# Nanobody variants against an HPt domain-containing protein

The target was an HPt domain-containing protein from Betaproteobacteria.

Target sequence: MNLSHLSAEIDLETTLDRLCGDSALLLEILDLFLDEFAKEQANLLSRVHTGDYTGLASKAHYFKGVAQNLGLERFLPKVQHLEQAAKEGDASGCIQALDSLREIARHILALRKSMQAA

Starting nanobody, numbered sequentially along the chain: QVQLVESGGALVQPGGSLRLSCAASGFTLSSFVNRWYRQAPGKEREWVAGIRVRNGSLSYEDSVEGRFTISRDDARNTVYLQMNSLKPEDTAVYYCAAIRINFRRLAEYYWGQGTQVTVSS

Co-folded model of the target and the binder:
Amino acid sequence: MNLSHLSAEIDLETTLDRLCGDSALLLEILDLFLDEFAKEQANLLSRVHTGDYTGLASKAHYFKGVAQNLGLERFLPKVQHLEQAAKEGDASGCIQALDSLREIARHILALRKSMQAA
Amino acid sequence: QVQLVESGGALVQPGGSLRLSCAASGFTLSSFVNRWYRQAPGKEREWVAGIRVRNGSLSYEDSVEGRFTISRDDARNTVYLQMNSLKPEDTAVYYCAAIRINFRRLAEYYWGQGTQVTVSS
């Protein structure tokens, strides 16, 4: 199984070490993360529009922990930005961070789909 | 209390077959990722076969695909590894694992004690 396509998004060496070198498990966890984030995107944006910054910060904190553990090196700084912007009530900053997170998640998903089609 | 108990390891000749069993108690196997790992002398533990929790699909390490079959009997709460066309390089301690995916900790492993498989003429 060749994971090298994911190295642009994931610290593969560190994350595989956490998983006993089990590349299939890494992909299974990654796919579950992508599904969860996809389901949450509309809710996260809605929290900005309704002014629920406490709820948004809580969700950002959750995804920050996931990104840290999966080694999502591009996703992590953007979710950190989202958490901070939410704590400050910065609607524009939240929207910018959410847009960046959406694009990064789309890229990871595209890489995953190309691996499954091969 | 979670417990996994492997059985079925033995000494067999090359080309032979074995069926390993991993009985679980204290939890439901189908709620977890199910894996077989093996560790040969002087080598690191490696993944062999798995059942995904997401959709129950099966996966195999390249060197065993086509020879080994993982399966689960939900009524008996037991995972099996059918090993056919055994080769000397399959000699290892085989470990059953159940894995709870927890995104905040990545994975929580529950291990059996291991069962020895020796393939020798």
């Amino acid at each position: 199984m060749n994971l090298s396509h994911l190295s642009a998004e994931i610290d593969l060496e560190t994350t595989l070490d956490r998983l006993c070198g089990d590349s299939a498990l890494l992909l299974e966890i990654l796919d579950l993360f992508l599904d969860e984030f996809a389901k949450e995107q509309a809710n996260l944006l809605s929290r900005v529009h309704t002014g629920d910054y406490t709820g948004l910060a809580s969700k950002a904190h959750y995804f920050k922990g996931v990104a840290q553990n999966l080694g999502l090196e591009r996703f992590l700084p953007k979710v950190q930005h989202l958490e901070q912007a939410a704590k400050e009530g910065d609607a524009s900053g939240c929207i910018q961070a959410l847009d960046s997170l959406r694009e990064i998640a789309r890229h990871i998903l595209a890489l995953r789909k190309s691996m499954q089609a091969a | 209390q979670v417990q996994l108990v492997e059985s079925g390891g033995a000494l067999v000749q090359p080309g032979g077959s074995l069926r390993l069993s991993c009985a679980a108690s204290g939890f439901t196997l189908s709620s977890f990722v199910n894996r077989w790992y093996r560790q040969a002398p002087g080598k690191e533990r490696e993944w062999v076969a798995g059942i995904r929790v997401r959709n129950g699909s099966l996966s195999y390490e390249d060197s065993v695909e086509g020879r080994f079959t993982i399966s689960r009997d939900d009524a008996r709460n037991t995972v099996y590894l059918q090993m056919n066309s055994l080769k000397p390089e399959d000699t290892a301690v085989y470990y059953c694992a159940a894995i709870r995916i927890n995104f905040r900790r990545l994975a929580e492993y529950y291990w059996g004690q291991g069962t020895q498989v020796t393939v020798s003429s």

All structures and outcomes described here were predicted by a structural model and, though plausible, have not been verified by measurement.

1. With V33→S made in the binder's CDR1, recognition of the target was predicted to improve. The valine had rested against target L25, whereas the serine formed a hydrogen bond with target E28. Binder R35 now reached L25, and binder R52 gained a salt bridge to target D31 while also approaching the like-charged target R112. A small hydroxyl group probably suited this acidic neighbourhood, and the mutant became the running best.

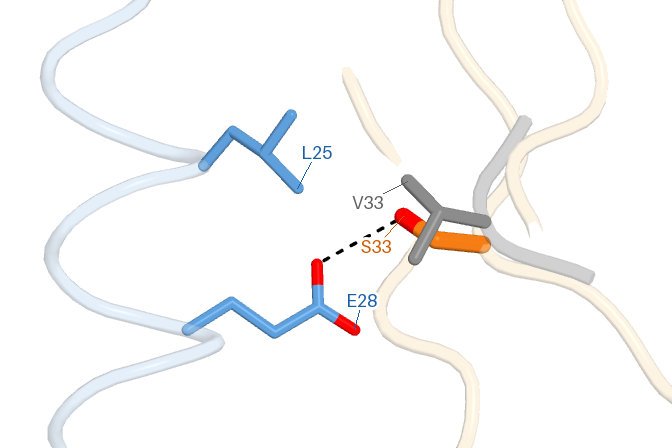
V33→S beside target L25 and E28, with the old side chain in gray, the new one in orange and target residues in blue. The close-ups each come from a single predicted structure, whose polar contacts are dashed; the text counts only contacts that most of the models share.

2. Following S57→A in CDR2, the modelled complex showed essentially unchanged binding. Neither serine nor alanine made lasting contact with the target, so the hydroxyl apparently contributed little. The change was not kept.

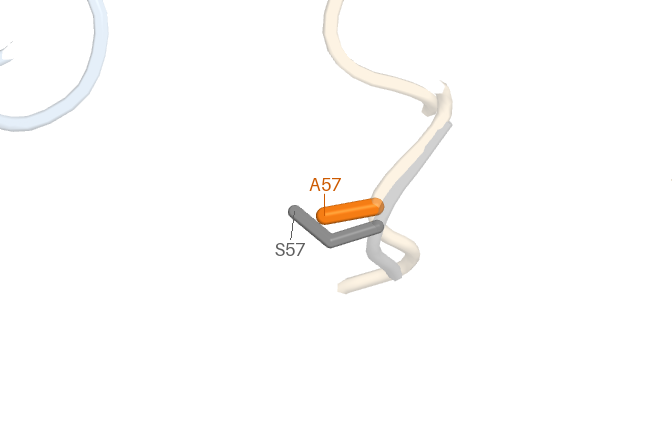
S57→A, with no target residue near enough to be drawn.

3. Once R54→W/R105→S was made, the binder was expected to grip the target more loosely than the running best did. In CDR2, R54 had touched target L32 and formed a salt bridge with D35, close to the target's positive K39. Tryptophan lay against target E28, D31 and L32 instead, and a bulky ring may have been ill suited to those carboxylates. CDR3 position 105 only grazed target N69 with either residue. The two effects could not be separated, and both changes were dropped.

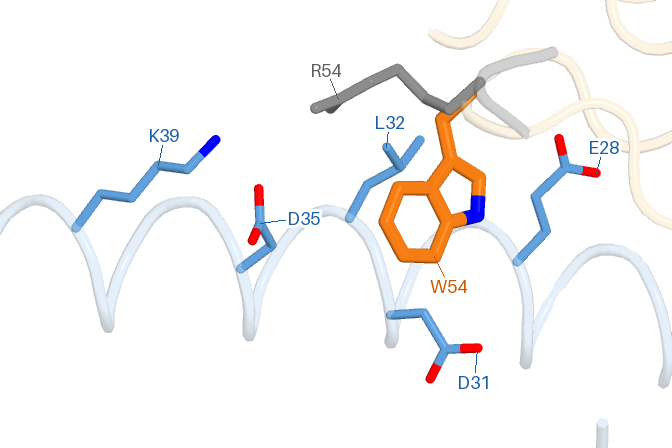
R54→W with target E28, D31, L32, D35 and K39.

4. The CDR3 mutant R104→K/Y109→R was a predicted regression from the running best and was set aside. Lysine preserved the backbone hydrogen bond from position 104 to target N69. Arginine at 109 still bonded to the backbone of target L19 and added a salt bridge to D22, but lost the tyrosine's contact with target L25. The new charge pair may not have repaid the loss of nonpolar packing, although neither change was tested alone.

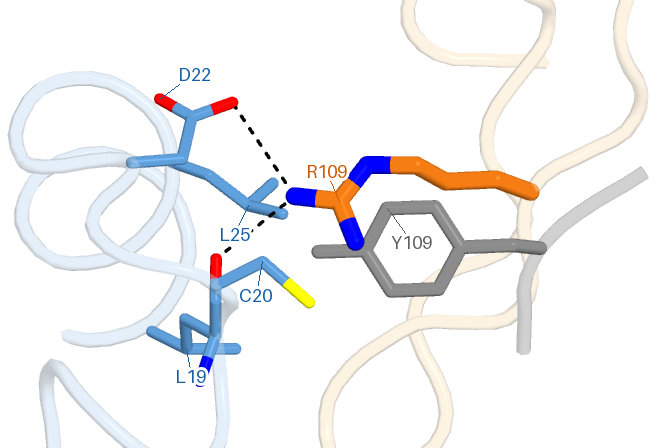
Y109→R with target L19, C20, D22 and L25.

5. The Y109→M variant was computed to associate with the target about as readily as the running best. Methionine gave up the hydrogen bond to the target's L19 backbone and the contact with L25, and settled against L19 and C20. Nonpolar contact thus seemed an adequate substitute here, but the tyrosine was retained.

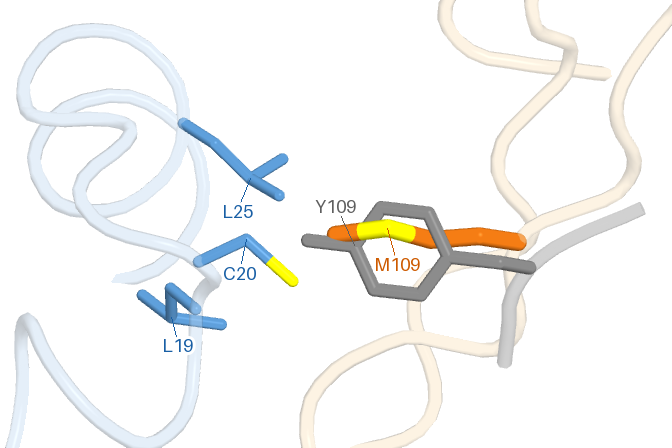
Y109→M with target L19, C20 and L25.

6. With F103→M/A107→L in CDR3, predicted affinity roughly matched that of the running best. Methionine kept the phenylalanine's contacts with target L32, F33 and V66 and added Y62, but lost I29 and the backbone bond to N69. Leucine at 107 reached target I29, where alanine had only brushed L19 and L25. Framework contacts shifted toward target C20, while binder R104 lost its bond to N69. Gains and losses may have cancelled, and neither change was kept.

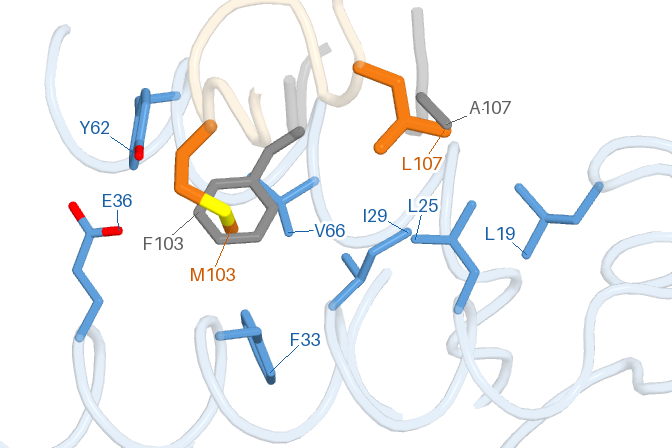
F103→M/A107→L with target L19, L25, I29, F33, Y62 and V66.

7. When R35→M was made in CDR1, recognition of the target was predicted to deteriorate sharply. The arginine had formed salt bridges with target D22 and E28 while lying against L25. The mutant could not be placed reliably on the target, so its contacts were unknown. Because methionine offers a long side chain without a charge, the result suggested that the salt bridges anchored the interface. R35 stayed.

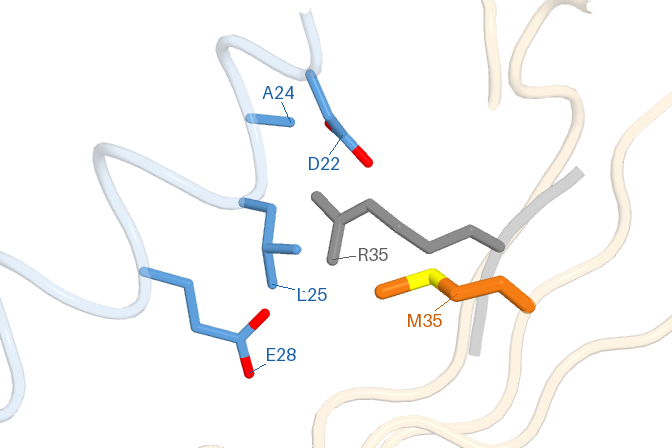
R35→M with target D22, A24, L25 and E28.

8. Following I101→M/F103→E in CDR3, predicted binding was severely impaired, and no trustworthy arrangement of the complex emerged. I101 had covered target E28, I29 and L32, and F103 had occupied the hydrophobic patch formed by target I29, L32, F33 and V66. Burying a carboxylate there would probably be costly, though the methionine could have contributed too. The pair was discarded.

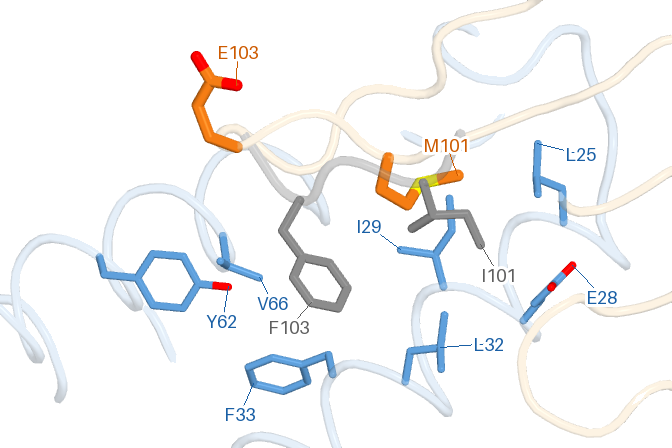
I101→M/F103→E laid onto the earlier design's pose, with target E28, I29, L32, F33 and V66.

9. Once R105→D was made, the binder was expected to hold the target about as tightly as the running best did. Both residues merely skimmed target N69, which probably explained why even a charge reversal was tolerated at this CDR3 position. The arginine was kept.

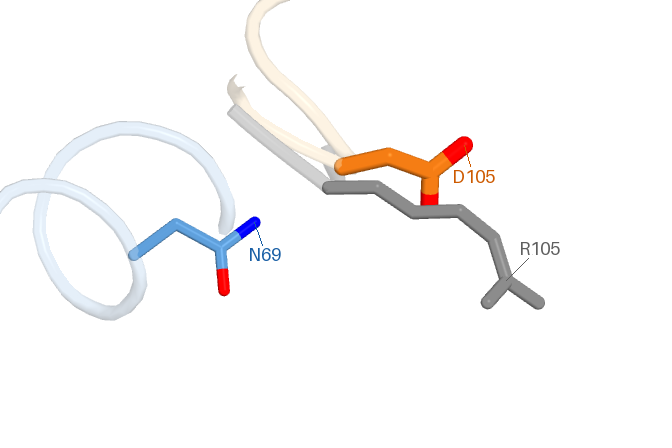
R105→D near target N69.

10. For R104→Q, the prediction was no appreciable change from the running best, which remained in place. Glutamine maintained the backbone hydrogen bond to target N69, as lysine had. Such a bond can survive a side-chain replacement, provided that the loop holds its shape.

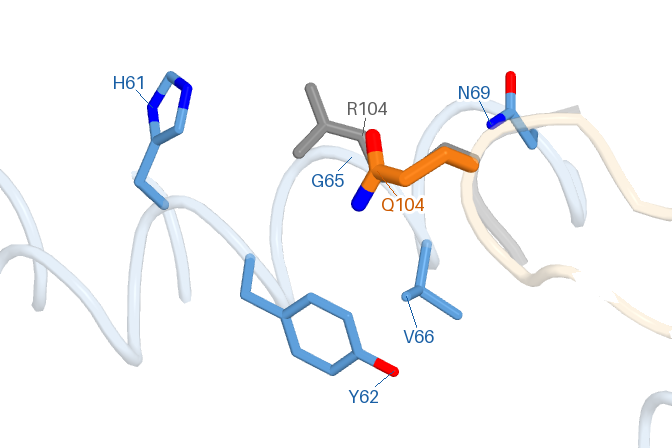
R104→Q with target H61, Y62, G65, V66 and N69.

11. The CDR2 variant V53→H/R54→V was modelled as associating about as readily as the running best and was not adopted. Histidine preserved the backbone hydrogen bond from position 53 to target E28. Valine at 54 scarcely reached target E28 and L32, giving up both the salt bridge to D35 and the unfavourable proximity to K39. These effects may have offset each other, and the lost salt bridge alone seemed unlikely to explain mutant 3.

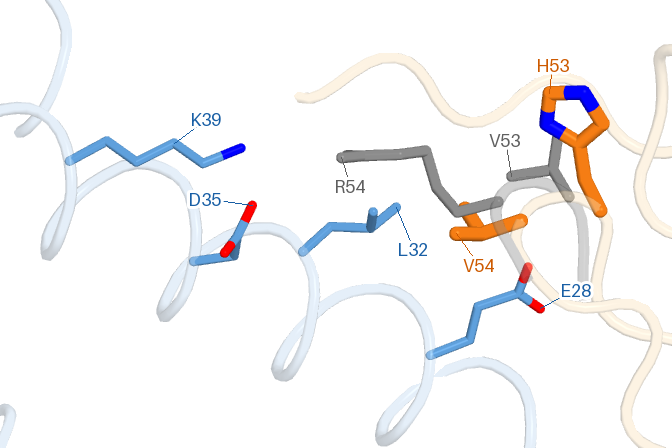
V53→H/R54→V with target E28, L32, D35 and K39.

12. With R52→Y/S59→D in CDR2, computed affinity decreased relative to the running best. Tyrosine stayed against target E28 and added A24, but lost the arginine's salt bridge to D31 along with its closeness to target R112. Position 59 hardly met target A24 before or after. The ring's bulk or the added negative charge facing an acidic surface might have been responsible, but the contacts did not settle the matter. Both changes were rejected.

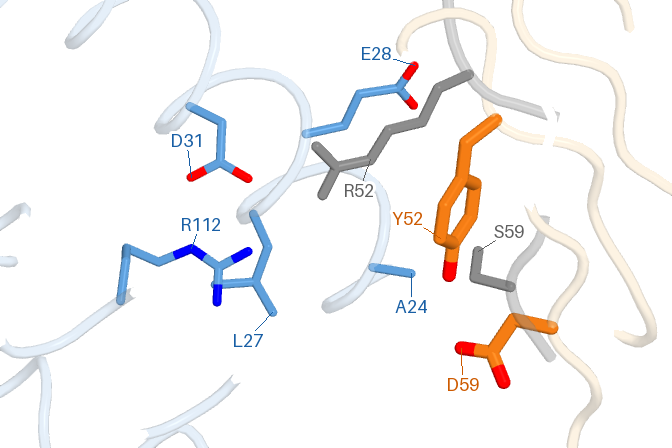
R52→Y/S59→D with target A24, L27, E28, D31 and R112.

13. When L106→G was made in CDR3, recognition of the target was predicted to deteriorate. The leucine had nestled among target R18, L19, I29, N69 and L70, whereas glycine retained only a glancing contact with N69. Binder F103 also slipped from target I29 and F33 toward Y62. The leucine therefore appeared both to fill a largely nonpolar site and to steady the loop, and it was retained.

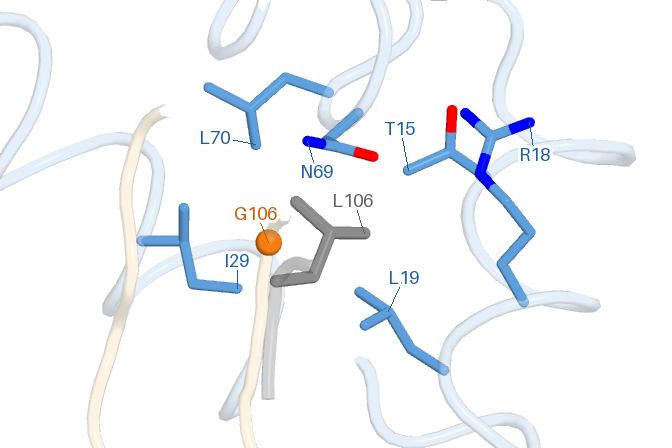
L106→G with target T15, R18, L19, I29, N69 and L70.

14. Following R52→N/F103→L, the modelled complex showed improved binding. Asparagine in CDR2 remained against target E28, shedding both the salt bridge to D31 and the close approach to target R112. Leucine in CDR3 kept target I29, L32, F33 and V66 and added E36, although the backbone bond to N69 was lost, as was that from binder V53 to target E28. Relief of charge repulsion or a better hydrophobic fit could have accounted for the gain. Both changes joined V33→S in the new running best.

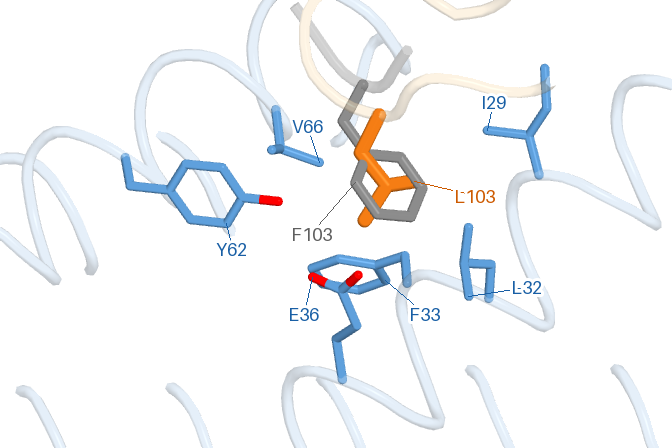
F103→L with target I29, L32, F33, E36, Y62 and V66.

15. Once I99→A/I101→V was made in CDR3, the binder was expected to grip the target more tightly than the running best did. Alanine still touched target L25, while valine released L25 but kept E28, I29 and L32. Binder W47 gained a hydrogen bond to target D22, and binder Y109 came to rest on L25. Together, the smaller side chains may have eased crowding around that target leucine. This mutant became the running best.

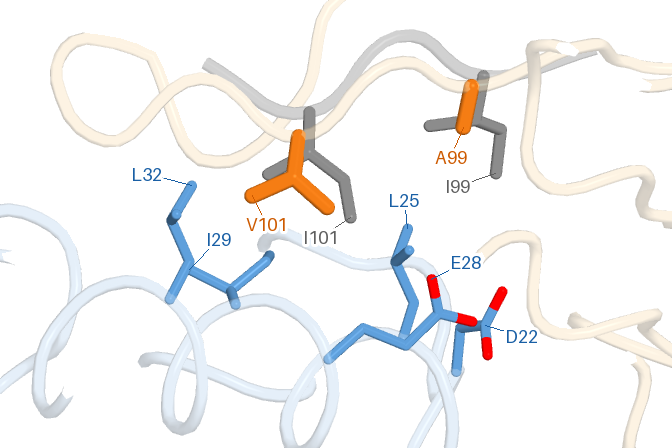
I99→A/I101→V with target D22, L25, E28, I29 and L32.

16. The CDR3 mutant L103→Y/L106→Y was a predicted step back from the running best. Tyrosine at 103 kept target L32 and E36 and gained contact and a backbone hydrogen bond with Y62, but left F33 and V66. Tyrosine at 106 touched only target N69, abandoning R18, L19, I29 and L70. The larger, more polar rings apparently fitted these sites less well than leucine, though their separate costs were unresolved. Neither was kept.

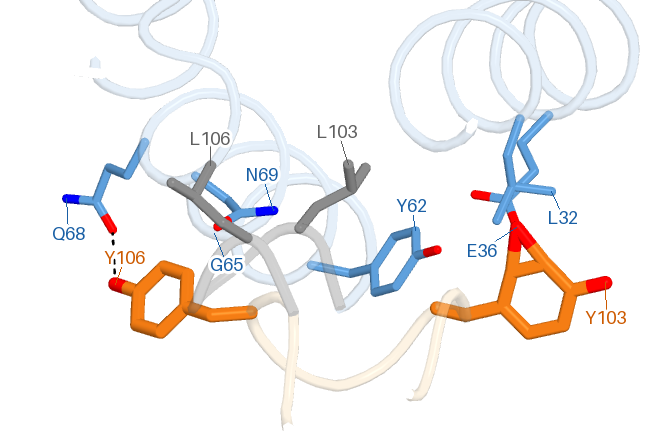
L103→Y/L106→Y, with the old binder laid onto the new pose beside target L32, E36, Y62 and N69.

The best design overall was mutant 15, which carried V33→S/R52→N/I99→A/I101→V/F103→L and was predicted to bind far better than the starting nanobody.

Final sequence: QVQLVESGGALVQPGGSLRLSCAASGFTLSSFSNRWYRQAPGKEREWVAGINVRNGSLSYEDSVEGRFTISRDDARNTVYLQMNSLKPEDTAVYYCAAARVNLRRLAEYYWGQGTQVTVSS

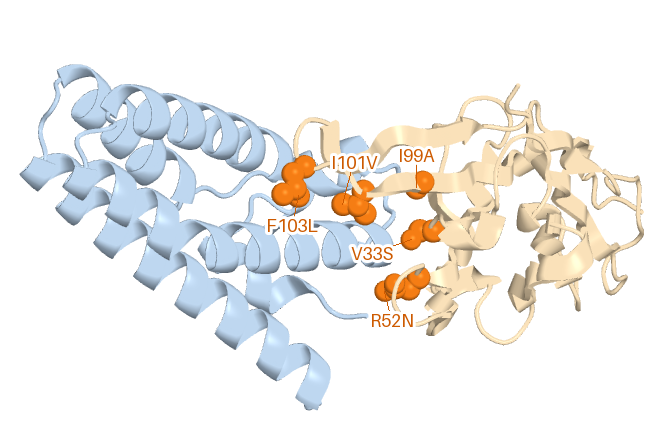
The whole final complex, with the target in pale blue, the binder in pale orange and side chains differing from the start as orange spheres.

Taken together, the predictions favoured a binder that met the target's acidic D22 and E28 with a positive charge and hydrogen-bond donors. Binder R35 bridged both, supported by a small polar S33 at E28 and by framework Y37 and W47 at D22, although these framework residues were never varied. On the target's hydrophobic helical surface, the preference was for moderately sized aliphatic side chains: binder L103 against target L32, F33 and V66, and binder L106 against target L19, I29 and L70. Small nonpolar residues at binder positions 99 and 101 were favoured as a pair, as was a compact, neutral N52 together with L103. Position 109 accepted tyrosine or methionine, and positions 57, 104 and 105 tolerated the single changes tried.

The predictions argued most directly against removing the charge at binder position 35 or the side chain at 106. Paired changes also cautioned, less conclusively, against a carboxylate at 103, tyrosines at 103 and 106, arginine at 109, and bulky aromatic rings at 52 or 54.